# Designing a minibinder for a DUF3848 protein

The target is a DUF3848 domain-containing protein from a Clostridiales bacterium.

Target sequence: MDTQQNLEWLLKEMSSKEFRAIKDRLPDILGSFLAYDLHFMRLTGVLDENGEAGENEYDEDEAFEFIYDAWLSDHPGEEDDDMLIASVLNRYMELQAEYL

Starting binder sequence: MRRLSEEELPKLYRELIRAMLRHLGADNLVEFYYKMKEISKEEDVEEKVEKAVEALRREIEENASPEDREFLRRFVEEHFDNLKRVFKRLFER

Structure prediction before any mutation:
């Protein structure tokens, strides 16, 4: 439920000029980023198993690399979009820092 | 710079993307992406690679701050032959 609300907010914030060409792809991309981000936070101890604050700090550079690698691993053969995905991910992380 | 293996070329591509994102910003990276899509419509792979390199250098010169421009120039110079191979790999599908 909170994830769906987060996704809808991200979609509203990111249907801007620079991402207009992939607007139809944003739901899948951002939904995946949210899932990968959550997995990263649990894996690294930023969140505990109940989804509450864990012992470790969120490292944005590690998160970016984890999420980006996860996307690319799940979408082989789309390499010519990698620059666009990196741009979306960068904006996603800026927005997520503001969301909460 | 040494000739990278085929397995190392995707890593260099990601390093380029990260460097461009950090030093040119997301808007300029998206702009370069669209230029790459237009270049990909051409027929000759060697021409596409040369145009991609030229487009990359133009992005750096036109849109980077002086500080970022010097960093990106060095990155491209150090990796020049391997970056051409990265672009060739991308255009050869």
């Amino acid at each position: 439920m909170d994830t769906q609300q987060n996704l809808e907010w991200l979609l509203k914030e990111m249907s801007s000029k620079e991402f207009r060409a992939i607007k139809d792809r944003l739901p899948d991309i951002l939904g995946s980023f949210l899932a990968y981000d959550l997995h990263f936070m649990r894996l690294t101890g930023v969140l505990d198993e109940n989804g509450e604050a864990g012992e470790n700090e969120y490292d944005e550079d590690e998160a970016f690399e984890f999420i980006y690698d996860a996307w690319l691993s799940d979408h082989p053969g789309e390499e010519d979009d990698d620059m666009l995905i990196a741009s979306v991910l960068n904006r996603y992380m800026e927005l997520q820092a503001e969301y909460l | 710079m040494r000739r990278l293996s085929e397995e190392e070329l995707p890593k260099l591509y990601r390093e380029l993307i990260r460097a461009m994102l950090r030093h040119l910003g997301a808007d300029n990276l998206v702009e370069f992406y669209y230029k790459m899509k237009e270049i990909s419509k051409e027929e000759d792979v060697e021409e596409k690679v040369e145009k991609a390199v030229e487009a990359l250098r133009r992005e750096i010169e036109e849109n980077a701050s002086p500080e970022d421009r010097e960093f990106l120039r060095r990155f491209v110079e150090e990796h020049f032959d391997n970056l051409k191979r990265v672009f060739k790999r991308l255009f050869e599908r």

All structures and binding outcomes here are computer predictions from a model of the interface, not measurements.

## Mutant 1

Problem: The parent is always the best binder so far, here the starting design. What does V30I, in its helix 2, do?

Solution: Predicted affinity hardly changes, and the parent stays. Val30 packs against the target's Glu18 and Leu84. The larger isoleucine keeps Glu18 but trades Leu84 for Phe19, while binder Tyr34 loses target Ala21. The extra carbon seems to rearrange the packing without improving it.

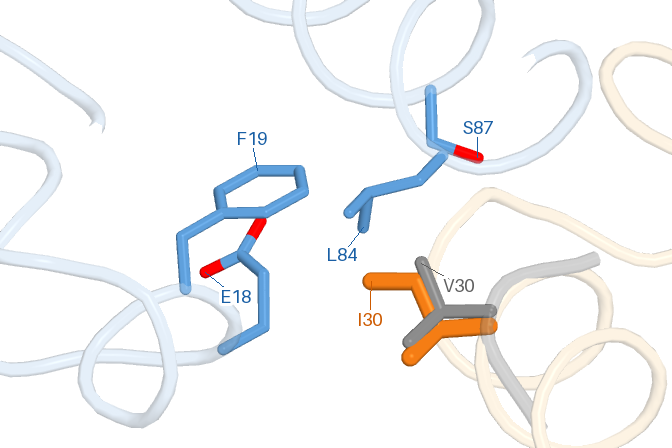
V30I near target Glu18, Phe19 and Leu84, with the old side chain gray, the new one orange and target residues blue. In every panel, a dashed line is a polar contact in that particular model; some don't hold up in repeat predictions, and the text doesn't count them.

## Mutant 2

Problem: How does the binder fare with R14F and I17G, both in helix 1?

Solution: Predicted affinity falls, and the model cannot place the binder reliably. In the parent, Arg14 packs on target Tyr68 and forms a salt bridge with Asp69, while Ile17 rests against Asp82 and Met83. Phenylalanine has no charge, and glycine removes a side chain and tends to weaken helices. Either could be responsible.

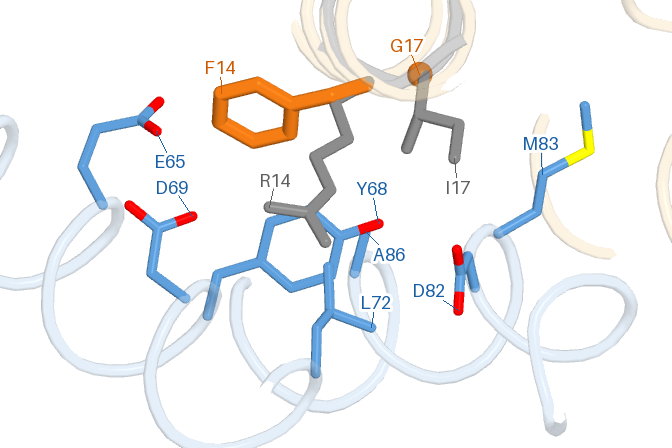
R14F and I17G laid onto the parent's pose, near target Tyr68, Asp69, Asp82 and Met83.

## Mutant 3

Problem: What follows from Y13L and L21I in helix 1, with L29Y in helix 2?

Solution: The trio is predicted to destabilize the complex, and no dependable pose emerges. The parent's Tyr13 and Leu29 both touch target Met83, and its Leu21 meets Phe64 and Asn90. Shrinking one neighbor of Met83 while enlarging another may spoil the fit, though the change in branching at position 21 could also matter.

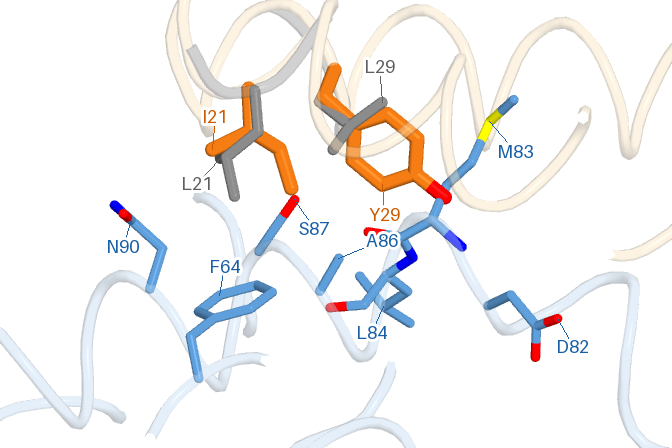
L29Y and L21I laid onto the parent's pose, near target Phe64, Met83 and Asn90.

## Mutant 4

Problem: R18E reverses a charge in helix 1. What is the effect?

Solution: Predicted affinity falls, with the binder's placement left uncertain. Arg18 lies against target Phe64 and pairs with Glu65. A glutamate would face that acid with a like charge, so repulsion replacing a salt bridge is the likely cause.

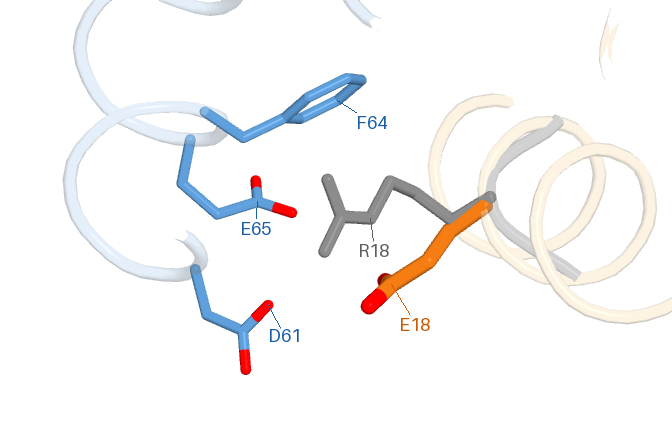
R18E laid onto the parent's pose, near target Asp61, Phe64 and Glu65.

## Mutant 5

Problem: What happens when R14F comes with D27E and Y34K in helix 2?

Solution: This mutant is predicted to destabilize the complex and has no trustworthy pose. Arg14's salt bridge to target Asp69 is again impossible. Position 27, which sits near target Glu18, remains negative, and position 34 loses the ring that packs on Ala21. The recurrence of R14F makes it a suspect without isolating it.

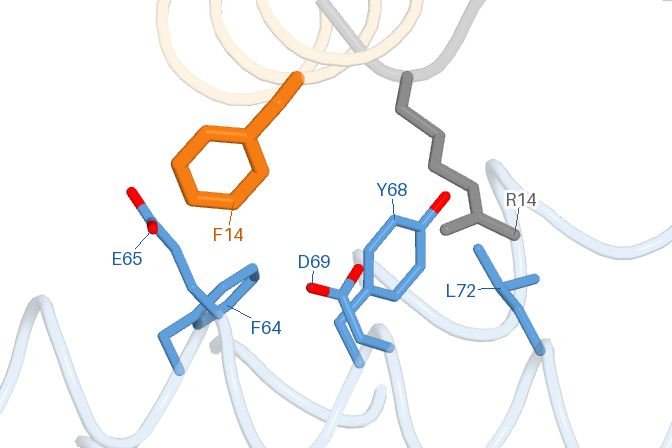
R14F with target Phe64, Glu65, Tyr68, Asp69 and Leu72.

## Mutant 6

Problem: K37E reverses a charge in helix 2. How does the complex respond?

Solution: Predicted affinity rises, and this mutant becomes the parent. Lys37 only grazes target Asp81, and Glu37 has no lasting partner, but the pose shifts. Binder Pro10 now meets Glu79, Tyr13 reaches Asp80, and Arg14 hydrogen-bonds to the backbone of Leu72. Binder Asp27 also escapes the like charge of Glu18.

In exchange, binder Leu21 leaves Asn90, and Tyr33 loses its hydrogen bond to Asp81. The benefit appears to come from the new seating, although the contacts do not explain why the mutation causes it.

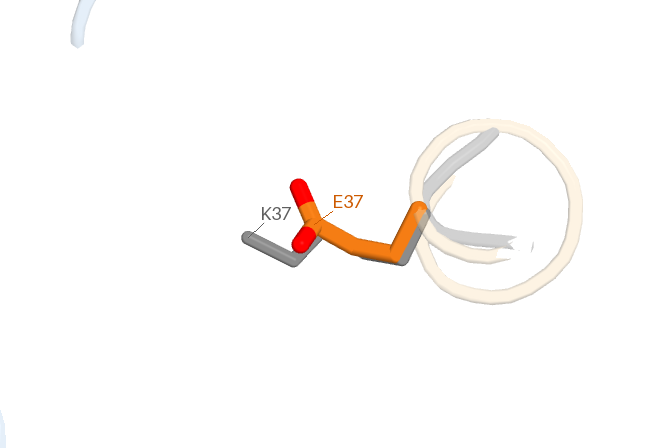
K37E with the old binder laid onto the new pose, and no target residue close enough to draw.

## Mutant 7

Problem: In the new parent, what does R14W do in helix 1?

Solution: Predicted affinity falls steeply, and the model finds no convincing arrangement. In the shifted pose, Arg14 hydrogen-bonds to the backbone of target Leu72 and His75, packs on Leu72 and Glu79, and forms a salt bridge with Asp82. Tryptophan offers bulk but neither the charge nor the several hydrogen-bond donors of arginine, which this site probably needs.

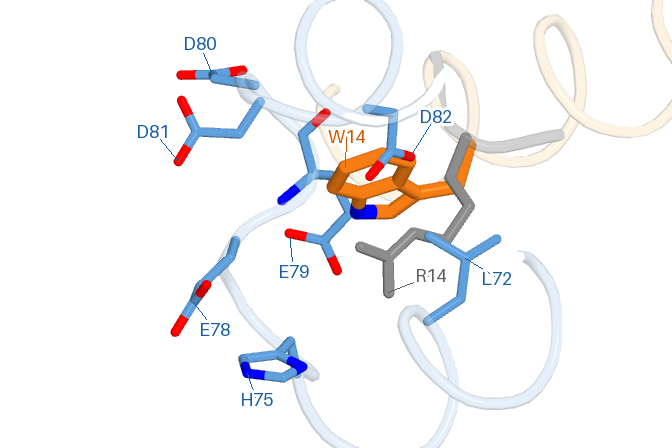
R14W laid onto the parent's pose, near target Leu72, His75, Glu79 and Asp82.

## Mutant 8

Problem: What comes of M1S at the N-terminus, with D27S and Y33H in helix 2?

Solution: Together they are predicted to stabilize the complex, and all three carry forward. Position 1 has no steady target contact before or after, and Ser27 gives up Asp27's faint touch on target Asn90. His33 keeps Met83 but loses Tyr33's contacts with Leu84 and Ser87, while binder Tyr13 leaves Asp80. These losses do not explain the gain. Removing a negative charge near an acidic target may help, but no mutation is tested alone here.

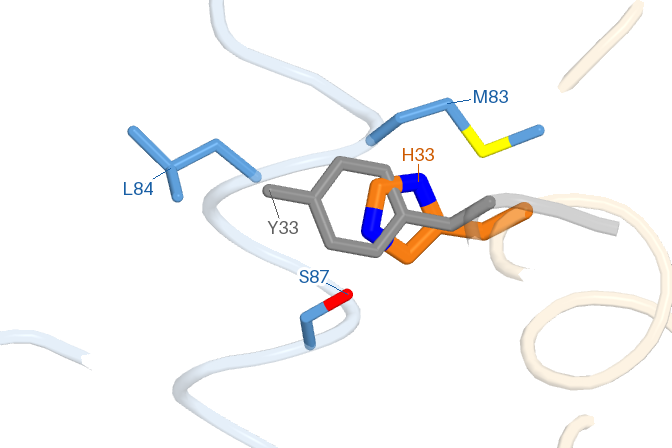
Y33H beside target Met83, Leu84 and Ser87.

## Mutant 9

Problem: What is the effect of L29S alone, in helix 2?

Solution: Predicted affinity falls. Leu29 packs against target Met83, which the small, polar serine scarcely reaches. Binder Tyr13 gains Asp80 and Val30 gains Ser87, but Arg14 loses its bond to the His75 backbone, Ile17 leaves Tyr68, and Leu21 leaves Glu65. The methionine evidently benefits from hydrophobic cover at this position.

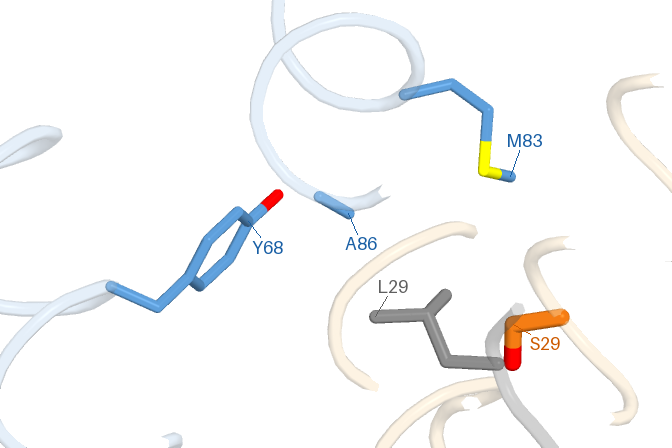
L29S near target Tyr68, Met83 and Ala86.

## Mutant 10

Problem: How does R14V in helix 1 fare alongside L29H and H33R in helix 2?

Solution: The set is predicted to destabilize the complex severely, leaving the pose unresolved. Valine cannot reproduce Arg14's salt bridge to target Asp82 or its hydrogen bonds to the backbone. Leu29 and His33 both pack on Met83, and their replacements make its surroundings more polar. The damage could arise at either site or both.

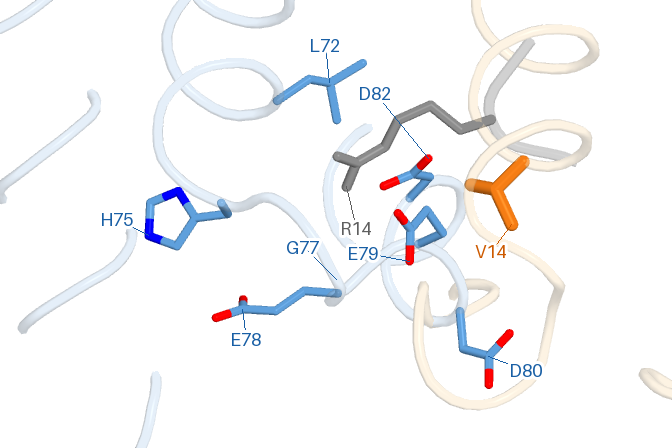
R14V laid onto the parent's pose, near target Leu72, His75, Glu79 and Asp82.

## Mutant 11

Problem: What do R14I and L21V in helix 1 do together with L29N in helix 2?

Solution: Predicted affinity falls sharply, and no reliable pose is found. Isoleucine removes the charge facing target Asp82. Valine shortens the side chain that, as Leu21, spans Phe64, Glu65 and Tyr68, and asparagine puts a polar amide where Leu29 covers Met83. Each is a plausible cost, but their shares are unknown.

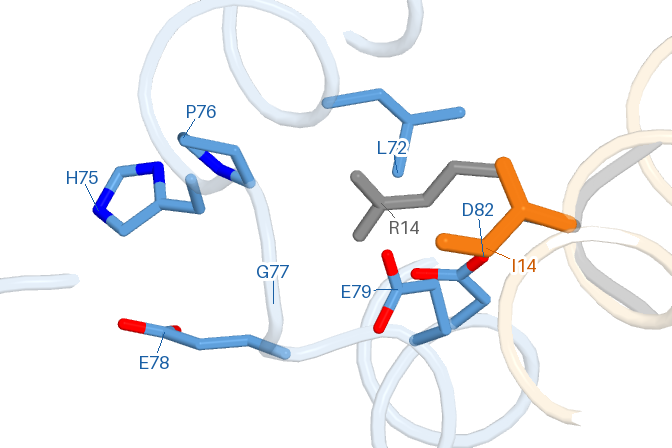
R14I laid onto the parent's pose, near target Leu72, His75, Glu79 and Asp82.

## Mutant 12

Problem: P10R places an arginine in helix 1. What changes?

Solution: Predicted affinity holds about level, so the parent is retained. Arg10 packs on target Glu79 as proline does and adds a salt bridge to it, while binder Leu29 picks up Ala86. The new ion pair may only repay the cost of displacing water and restraining a flexible side chain.

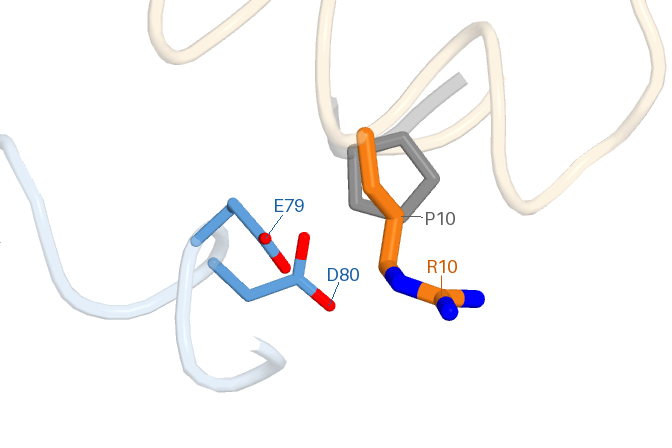
P10R beside target Glu79 and Asp80.

## Mutant 13

Problem: What results from L21H in helix 1, with A26L and L29S in helix 2?

Solution: These mutations are predicted to destabilize the complex, and the binder adopts a different pose. Position 21 abandons target Phe64, Glu65 and Tyr68, with histidine instead hydrogen-bonding to Asn90 and packing on Arg91. Position 26 moves from Phe64 to Glu18 and Phe19, and Ser29 loses Met83. The new contacts apparently fail to replace the old hydrophobic packing, though L29S is unfavorable even alone.

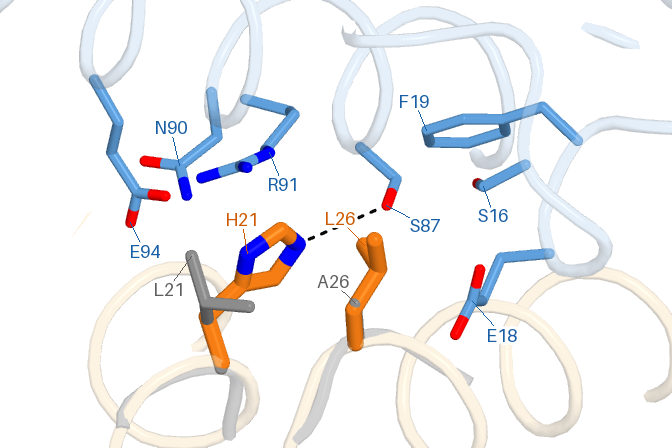
L21H and A26L with the old binder laid onto the new pose, near target Glu18, Phe19, Asn90 and Arg91.

## Mutant 14

Problem: How do R14L and I17E in helix 1 combine with R89N in helix 4?

Solution: A large fall in affinity is predicted, with no credible pose. The parent's Arg14 and Arg89 form salt bridges with target Asp82 and Asp80, respectively, and both charges disappear. Ile17, which packs on Tyr68, Asp82 and Met83, becomes an acid. All three mutations make the binder more negative opposite an acidic surface, which probably contributes.

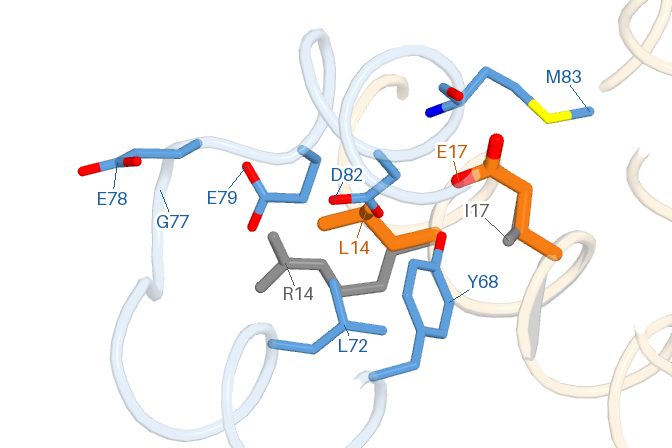
R14L and I17E laid onto the parent's pose, near target Tyr68, Glu79, Asp82 and Met83.

## Mutant 15

Problem: What happens with I17T in helix 1 and H33Y, which restores the original residue in helix 2?

Solution: Predicted affinity rises substantially, making this the new parent. Thr17 keeps target Asp82 and Met83 but lets go of Tyr68, and Tyr33 adds Leu84 and Ser87 to its contact with Met83. Binder Tyr13 gains Glu79 and Asp80, and Leu16 reaches Met83. Meanwhile, Arg14 loses its bond to the His75 backbone, Arg18 leaves Leu72, and Leu21 leaves Glu65.

Threonine is branched like isoleucine but smaller and more polar, so it may suit a spot between an aspartate and a methionine. This comparison alone cannot separate the two mutations.

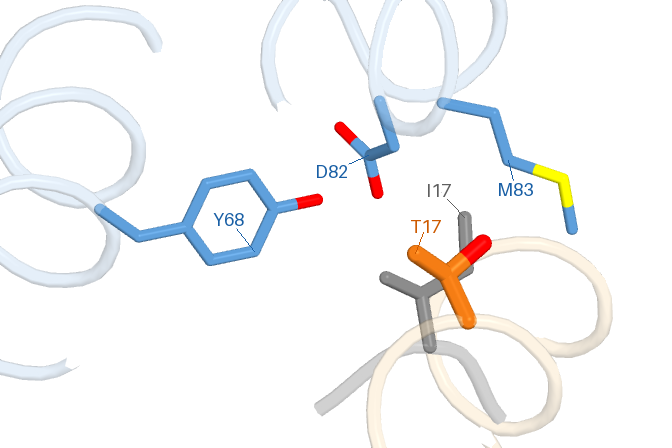
I17T beside target Tyr68, Asp82 and Met83.

## Mutant 16

Problem: What does Y13R in helix 1 do when paired with L29S in helix 2?

Solution: The pair is predicted to destabilize the complex strongly, and the binder's position becomes uncertain. Tyr13 lies across target Glu79, Asp80 and Met83. Arginine might seem to suit those acids, but the mutant strips both an aromatic ring and Leu29 from around Met83. Since L29S carries its own penalty, the effect of Y13R remains unclear.

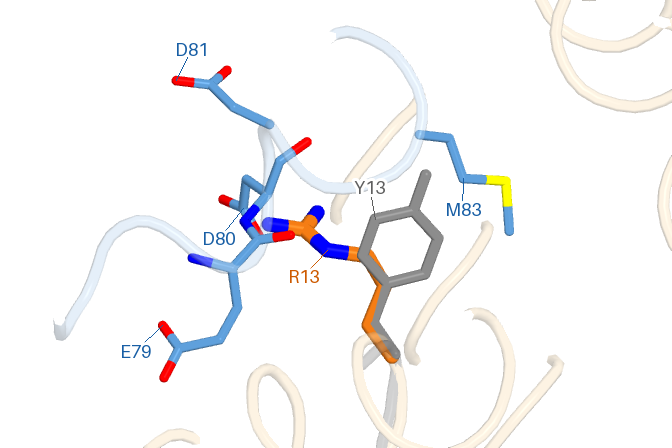
Y13R laid onto the parent's pose, near target Glu79, Asp80, Asp81 and Met83.

## Mutant 17

Problem: What is the outcome of R14M and L21Y in helix 1, plus Y34D in helix 2?

Solution: Predicted affinity falls a long way, and the model settles on no firm pose. Methionine is long and flexible like Arg14 but cannot form its salt bridge with target Asp82. Tyrosine may crowd the place where Leu21 meets Phe64 and Tyr68. Aspartate replaces Tyr34, a hydrogen-bond partner of Glu18, with a potentially repelling charge. Any of these could contribute.

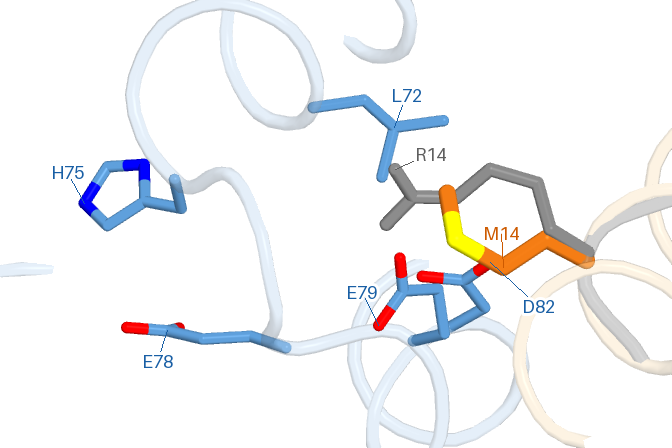
R14M laid onto the parent's pose, near target Leu72, Glu79 and Asp82.

## Mutant 18

Problem: What does Y33H in helix 2 do on its own in this parent?

Solution: Predicted affinity is essentially unchanged, and the parent keeps Tyr33. Histidine retains target Met83 and Leu84 but not Ser87. Binder Arg14 gains hydrogen bonds to the backbone of Leu72 and His75, Thr17 gains Tyr68, and Leu16 loses Met83. Either ring seems adequate. This mutant also differs from mutant 8 only by I17T, which points to threonine as the main source of the gain in mutant 15.

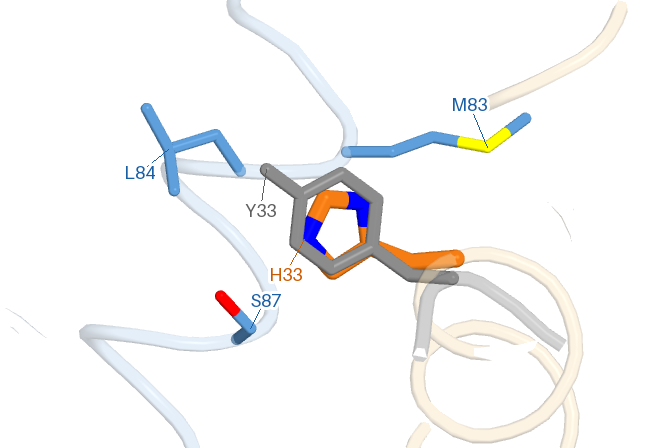
Y33H next to target Met83, Leu84 and Ser87.

## Mutant 19

Problem: How does R14W in helix 1 fare with A26M and Y34H in helix 2?

Solution: The combination is predicted to destabilize the complex greatly, and it yields no dependable pose. Tryptophan removes Arg14's salt bridge to target Asp82. Methionine adds bulk where Ala26 sits against Phe64, and histidine may not reach Glu18 as Tyr34 does. Given its effect alone in mutant 7, R14W could account for the result.

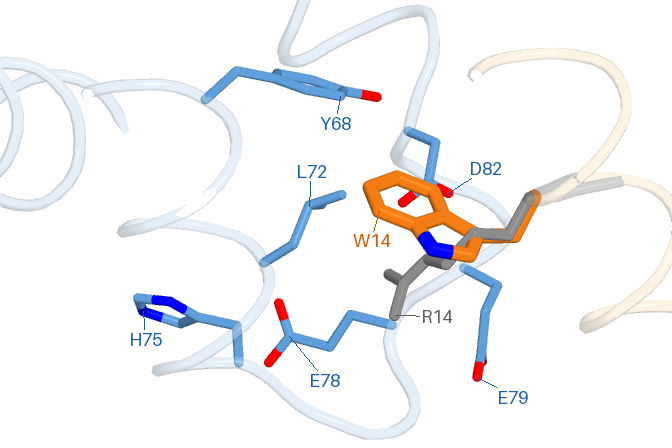
R14W laid onto the parent's pose, near target Tyr68, Leu72, Glu79 and Asp82.

## What the target wants from a binder

The best design is mutant 15, which differs from the start by M1S, I17T, D27S and K37E. Its predicted affinity is far higher, and its interface is modelled with confidence.

Final binder sequence: SRRLSEEELPKLYRELTRAMLRHLGASNLVEFYYKMEEISKEEDVEEKVEKAVEALRREIEENASPEDREFLRRFVEEHFDNLKRVFKRLFER

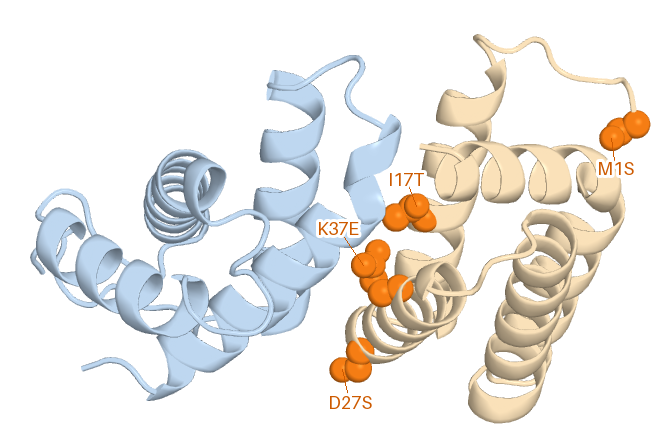
The final complex, with the target pale blue, the binder pale orange and side chains that differ from the start as orange spheres.

The predictions favor a snug, largely hydrophobic collar around target Met83, formed by binder Tyr13, Leu16, Thr17, Leu29, Phe32 and Tyr33. Leucine does better than serine at 29, threonine does better than isoleucine at 17, and either tyrosine or histidine serves at 33. Binder Leu21 and Ala26 cover a second patch at target Phe64, although they are only ever changed in combinations.

They also favor positive charges opposite particular target acids. Binder Arg14 pairs with Asp82, and every mutant lacking it fares worse. Arg18 pairs with Asp69 in the final pose, and Arg89 and Arg93 pair with Asp80. Positive charge is not rewarded everywhere, however: arginine at 10 adds no clear benefit, and glutamate is preferred to lysine at 37, off the interface.

The changes to avoid, on these predictions, are a hydrophobic replacement for Arg14, an acid at position 18, and a small polar residue at 29 that leaves Met83 less covered.